Point mutations in a minibinder against D-sorbitol dehydrogenase

The target was a bacterial membrane-bound, FAD-containing D-sorbitol dehydrogenase.

Target sequence: MIERFLAFSAEVTAFTEFELRGTGQAEAYLTAVEGVIGGVLLGELLDAYERVPRGSKDKRVSGLRREIFGDEKLGPIARNIIKLWYIGIWYELPHAWTEAFGAIEKNVLFMVSASAYTEGLLWVAIGANPPGAKGPGYGSWVGPPQIEKA

Starting binder sequence: GEEEKEKKAIKEMRELAKKFIERFAKTHKFLVNTLGISEENFKEDVVDMAGIGLAGFAAIMNIPKEKEKEVFEEFKKEFEEAMKKI

All structures, and all gains, losses and neutral effects described here, were computed rather than measured.

The first candidate changed arginine 23 to tyrosine in binder helix 1 and was predicted to bind far better than the starting design. Arginine had rested against target Ala125 and Ile126. Tyrosine kept those contacts and also met target Tyr86, forming a hydrogen bond with it, while binder Phe24 gained contact with the same residue. Engaging Tyr86 probably accounted for the gain. This candidate became the incumbent.

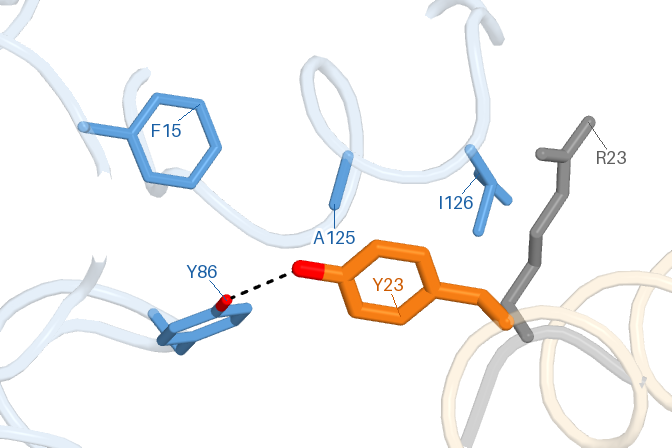
Arginine 23 to tyrosine, with the old side chain in gray, the new one in orange, and target Phe15, Tyr86, Ala125 and Ile126 in blue. Only one of the repeated predictions is pictured each time, with dashes for its possible hydrogen bonds; only those that persist from model to model count as bonds in the text.

Mutating isoleucine 60 to methionine in helix 2 was expected to leave affinity about the same. Methionine preserved the contact with target Pro131 but not that with Trp141, and binder Thr34 parted from target Val61. These losses apparently cost little. The incumbent was retained.

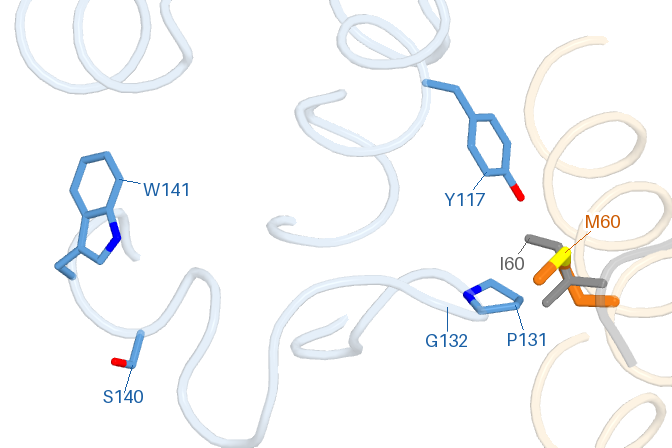
Isoleucine 60 to methionine, with target Tyr117, Pro131 and Trp141.

Changing isoleucine 37 to asparagine, in the loop between binder helices 1 and 2, was expected to reduce affinity greatly. Isoleucine had touched target Phe69 and Arg79, whereas asparagine reached only Arg79. A new hydrogen bond from binder Asn41 to Arg79 seemingly could not make up for removing a nonpolar partner from the phenyl ring. Ile37 was kept.

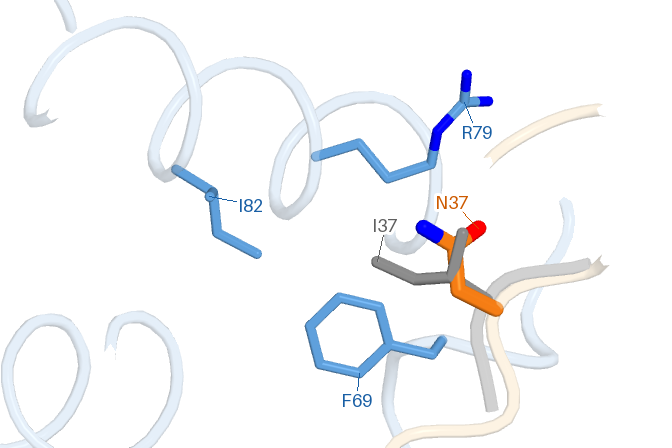
Isoleucine 37 to asparagine, with target Phe69, Arg79 and Ile82.

The candidate carrying glycine 53 to tyrosine in helix 2 was predicted to bind far worse and was set aside. Glycine had made a backbone hydrogen bond to target Tyr117. Tyrosine gave this up, lying among target Ile87, Tyr117, Leu122 and Trp123 and hydrogen bonding to Trp123 and the Tyr86 backbone. Binder Phe20, Thr34 and Ile52 lost their contacts with target Trp123, Val61 and Tyr117, respectively. Accommodating a hydroxyl in these largely nonpolar surroundings may have cost more than the new bonds returned.

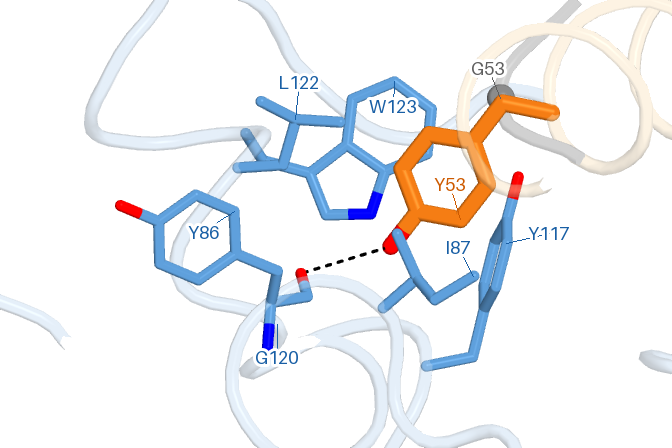
Glycine 53 to tyrosine, with target Tyr86, Ile87, Tyr117, Leu122 and Trp123.

At the same position, glycine 53 to lysine was expected to hurt binding. Lysine lay along target Ile87, Tyr117, Leu122 and Trp123, keeping the backbone hydrogen bond and adding a bond to the Tyr117 backbone. Among other rearrangements, binder Glu44 lost its salt bridge with target Arg79. Placing a charge among hydrophobic side chains was the likely penalty, and the incumbent stood.

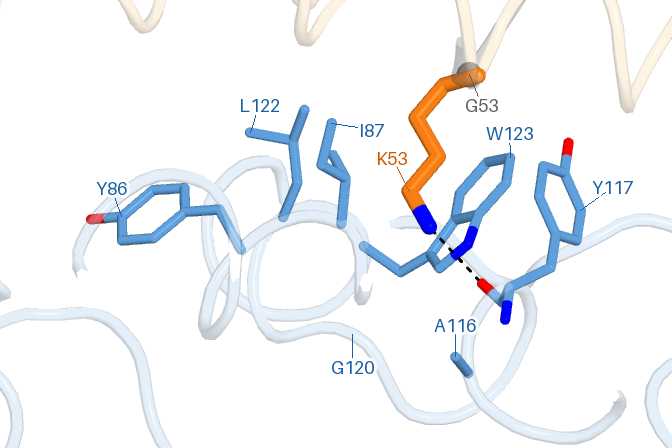
Glycine 53 to lysine, with target Ile87, Tyr117, Leu122 and Trp123.

Mutating aspartate 48 to glutamate in helix 2 was expected to reduce affinity. Both acids formed salt bridges with target Lys83 and Lys149 and touched Tyr91, but only aspartate also sat snugly against the lysines. Since the charge was unchanged, the shorter side chain probably fitted the space better. Asp48 remained.

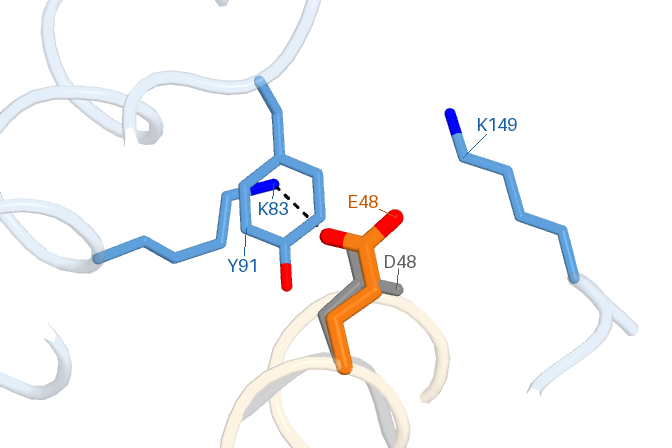
Aspartate 48 to glutamate, with target Lys83, Tyr91 and Lys149.

A candidate with glycine 56 to leucine in helix 2 was predicted to bind much worse. Glycine had only grazed target Tyr117, Pro131 and Pro145. With leucine the binder shifted on the target, and the new side chain met target Ile89 and Met111 instead. Binder Ile52 traded target Ile87 and Tyr117 for Tyr91, and binder Ile60 left target Trp141. The original arrangement apparently had no room for leucine, and the mutation was dropped.

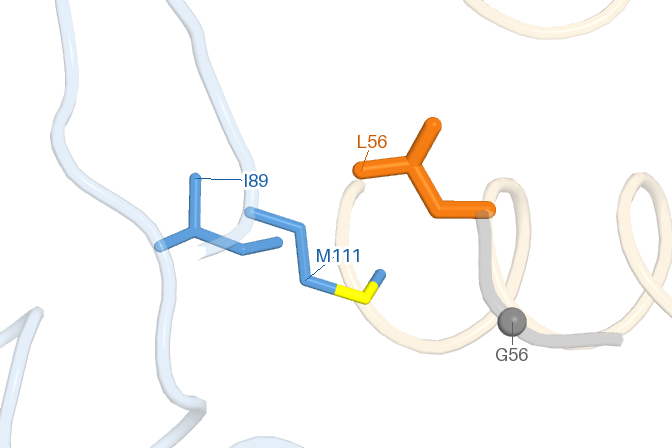
Glycine 56 to leucine, with the old binder overlaid on the new pose beside target Ile89 and Met111.

Changing tyrosine 23 to isoleucine in helix 1 was expected to hurt binding severely. Isoleucine still touched target Ala125 and Ile126, but the contact and hydrogen bond with target Tyr86 disappeared, as did the contact between binder Phe24 and Tyr86. This suggested that hydrophobicity alone was insufficient and that the side chain had to reach Tyr86. The incumbent kept Tyr23.

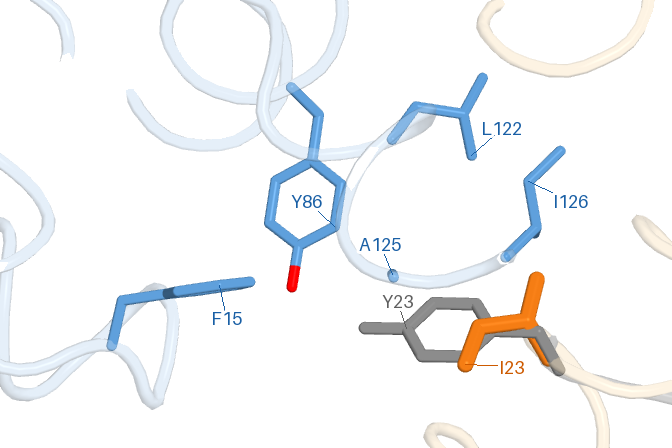
Tyrosine 23 to isoleucine, with target Tyr86, Leu122, Ala125 and Ile126.

The mutation of glycine 53 to aspartate in helix 2 was expected to lower affinity and was not adopted. Aspartate retained the backbone hydrogen bond to target Tyr117 and touched Trp123, but binder Phe20 lost Trp123 and binder Phe24 lost target Tyr86. As with lysine, stripping water from a charged group in a nonpolar site was a plausible cost.

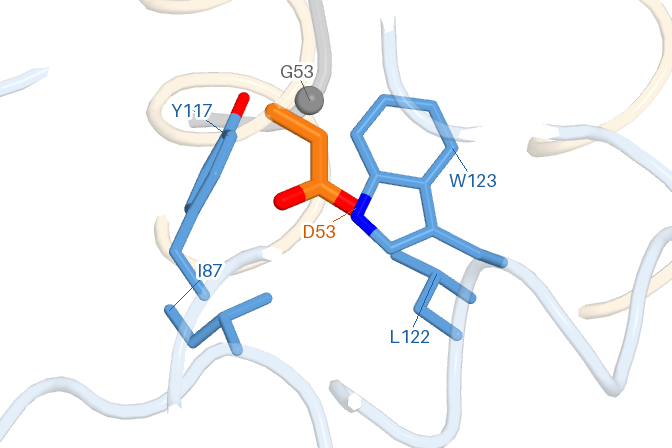
Glycine 53 to aspartate, with target Ile87, Tyr117, Leu122 and Trp123.

At the end of helix 1, leucine 35 to histidine gave a candidate that was predicted to bind far worse. Like leucine, histidine touched target Val12 and Phe69, and it also contacted Glu11 and hydrogen bonded to its backbone. Binder Phe30, however, lost target Val12, and target Arg79 lay against binder Asp45 instead of Ile37. The flat, polar imidazole probably unsettled a hydrophobic cluster that leucine had suited. Leu35 stayed.

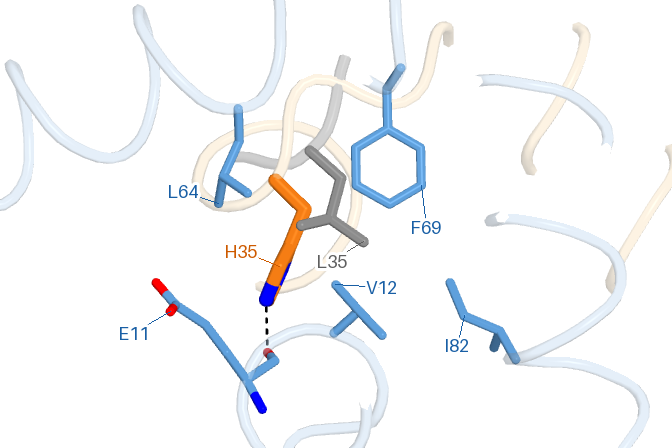
Leucine 35 to histidine, with target Glu11, Val12, Leu64, Phe69 and Ile82.

Mutating asparagine 41 to tyrosine in helix 2 was expected to reduce affinity sharply. Both side chains lay against target Arg79 and no other interaction changed, so the contacts did not explain the result. The incumbent was unchanged.

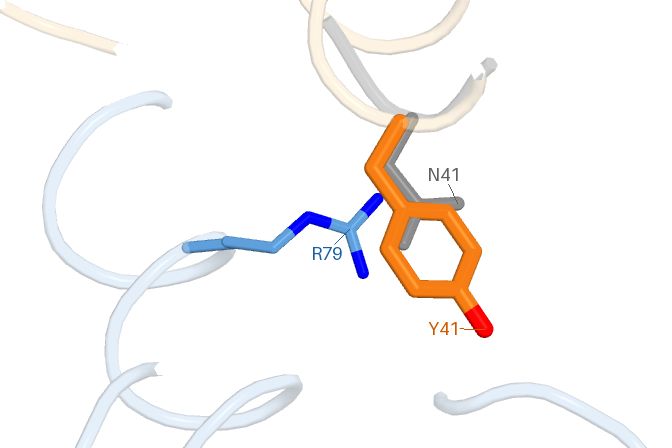
Asparagine 41 to tyrosine, with target Arg79.

The candidate carrying threonine 34 to methionine in helix 1 was predicted to bind about as well as the incumbent. Methionine maintained the contact with target Val61 and extended to Lys57, while binder Ile60 picked up target Gly132. The added contacts seemed to be worth little, and the mutation was not carried forward.

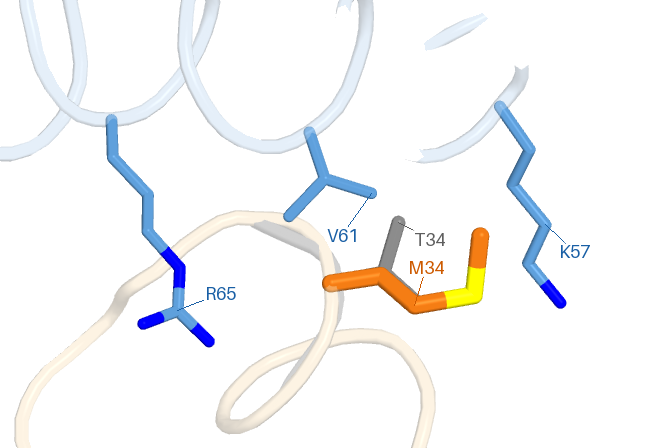
Threonine 34 to methionine, with target Lys57, Val61 and Arg65.

Changing phenylalanine 24 to proline in helix 1 was expected to hurt binding greatly. Phenylalanine had leaned on target Tyr86 and Leu122, whereas proline made no consistent contact with the target. Binder Tyr23 also lost its hydrogen bond to Tyr86, and binder Phe20 and Ile60 lost target Trp123 and Trp141, respectively. Proline lacks the amide hydrogen needed within a helix, so distortion probably compounded the loss of the aromatic ring. Phe24 was retained.

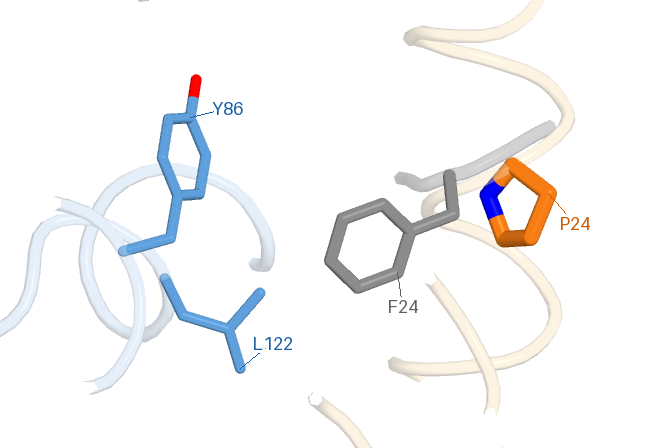
Phenylalanine 24 to proline, with target Tyr86 and Leu122.

The mutation of glycine 53 to phenylalanine in helix 2 was expected to enhance affinity. The ring settled among target Ile87, Tyr117, Leu122, Trp123 and Ile126, and the backbone hydrogen bond to Tyr117 survived. Binder Ile52 and Ile60 gained target Tyr91 and Tyr117, respectively, although binder Phe20 lost target Trp123 and Ile126, and binder Thr34 lost target Val61. Set beside tyrosine, lysine and aspartate, this result suggested that filling the pocket paid off only with a wholly nonpolar side chain. The candidate, carrying Tyr23 and Phe53, became the incumbent.

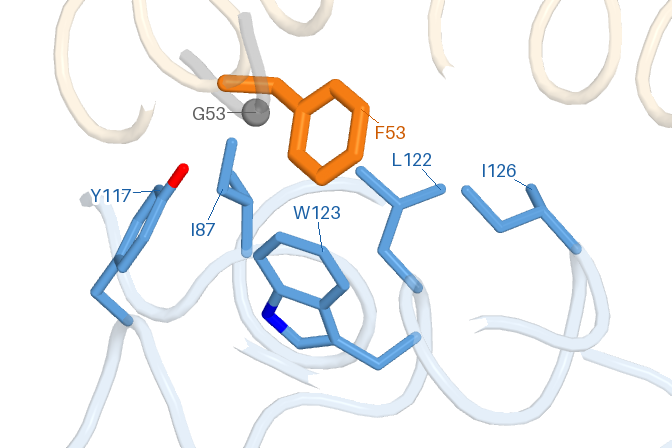
Glycine 53 to phenylalanine, with target Ile87, Tyr117, Leu122, Trp123 and Ile126.

A candidate with tyrosine 23 to tryptophan in helix 1 was predicted to bind worse than this incumbent. Tryptophan still touched target Tyr86, Ala125 and Ile126 but made no hydrogen bond to Tyr86. New contacts from binder Met49 to target Ile87 and from binder Ile52 to target Leu109 did not compensate. The penalty was milder than for isoleucine, consistent with both the ring's reach and the hydroxyl contributing. Tyr23 was kept.

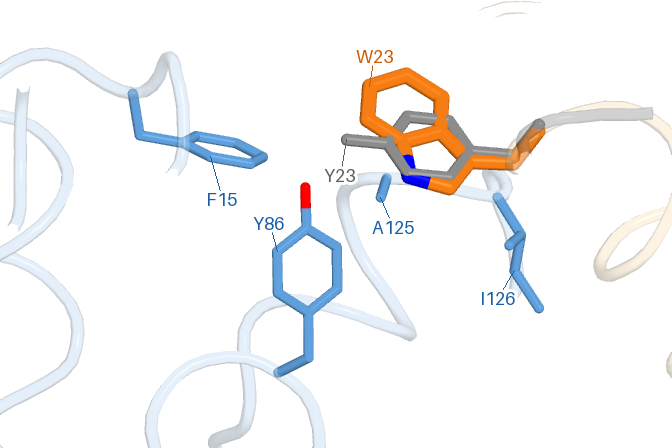
Tyrosine 23 to tryptophan, with target Phe15, Tyr86, Ala125 and Ile126.

Mutating isoleucine 60 to alanine in helix 2 was expected neither to help nor to hurt appreciably. Isoleucine had touched target Tyr117 and Pro131, whereas alanine touched Pro131 and Tyr138. Together with the methionine result, this implied that side-chain size mattered little here. The incumbent stood.

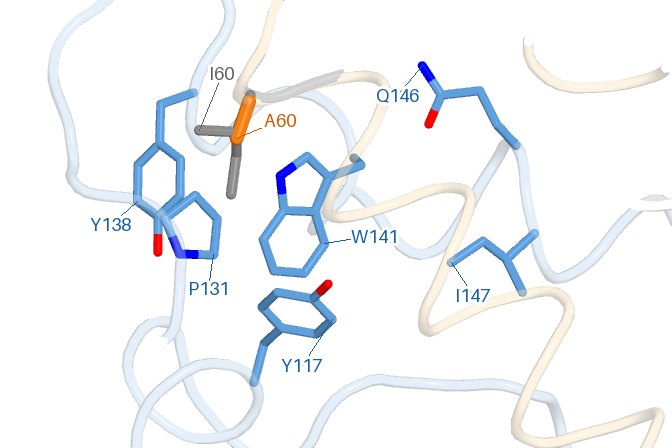
Isoleucine 60 to alanine, with target Tyr117, Pro131, Tyr138 and Trp141.

The best design overall combined arginine 23 to tyrosine with glycine 53 to phenylalanine. It was predicted to bind far better than the starting design, and its interface was modelled with confidence.

Final binder sequence: GEEEKEKKAIKEMRELAKKFIEYFAKTHKFLVNTLGISEENFKEDVVDMAGIFLAGFAAIMNIPKEKEKEVFEEFKKEFEEAMKKI

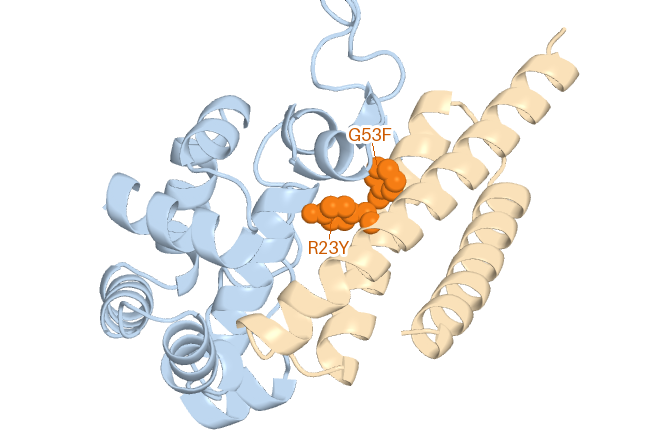
The whole final complex, with the target in pale blue, the binder in pale orange, and binder Tyr23 and Phe53 as orange spheres.

Taken together, the predictions favored an aromatic core on the binder, set against the target surface formed by Tyr86, Ile87, Tyr117, Leu122, Trp123 and Ile126. Binder position 23 did best with tyrosine, which both touched and hydrogen bonded to target Tyr86. Position 53 did best with phenylalanine, and Phe24 completed the group, although it was compared only with proline. Nonpolar side chains were also favored at binder Leu35 and Ile37, around target Phe69. Alongside these, binder Asp45 and Asp48 formed salt bridges with target Lys83, with aspartate preferred over glutamate at position 48.

The predictions disfavored charged or hydroxyl-bearing side chains at binder position 53, polar replacements at 35 and 37, bulky ones at 41 and 56, and proline at 24 within the helix. Binder positions 34 and 60 tolerated the substitutions tried, but these offered no predicted gain in affinity.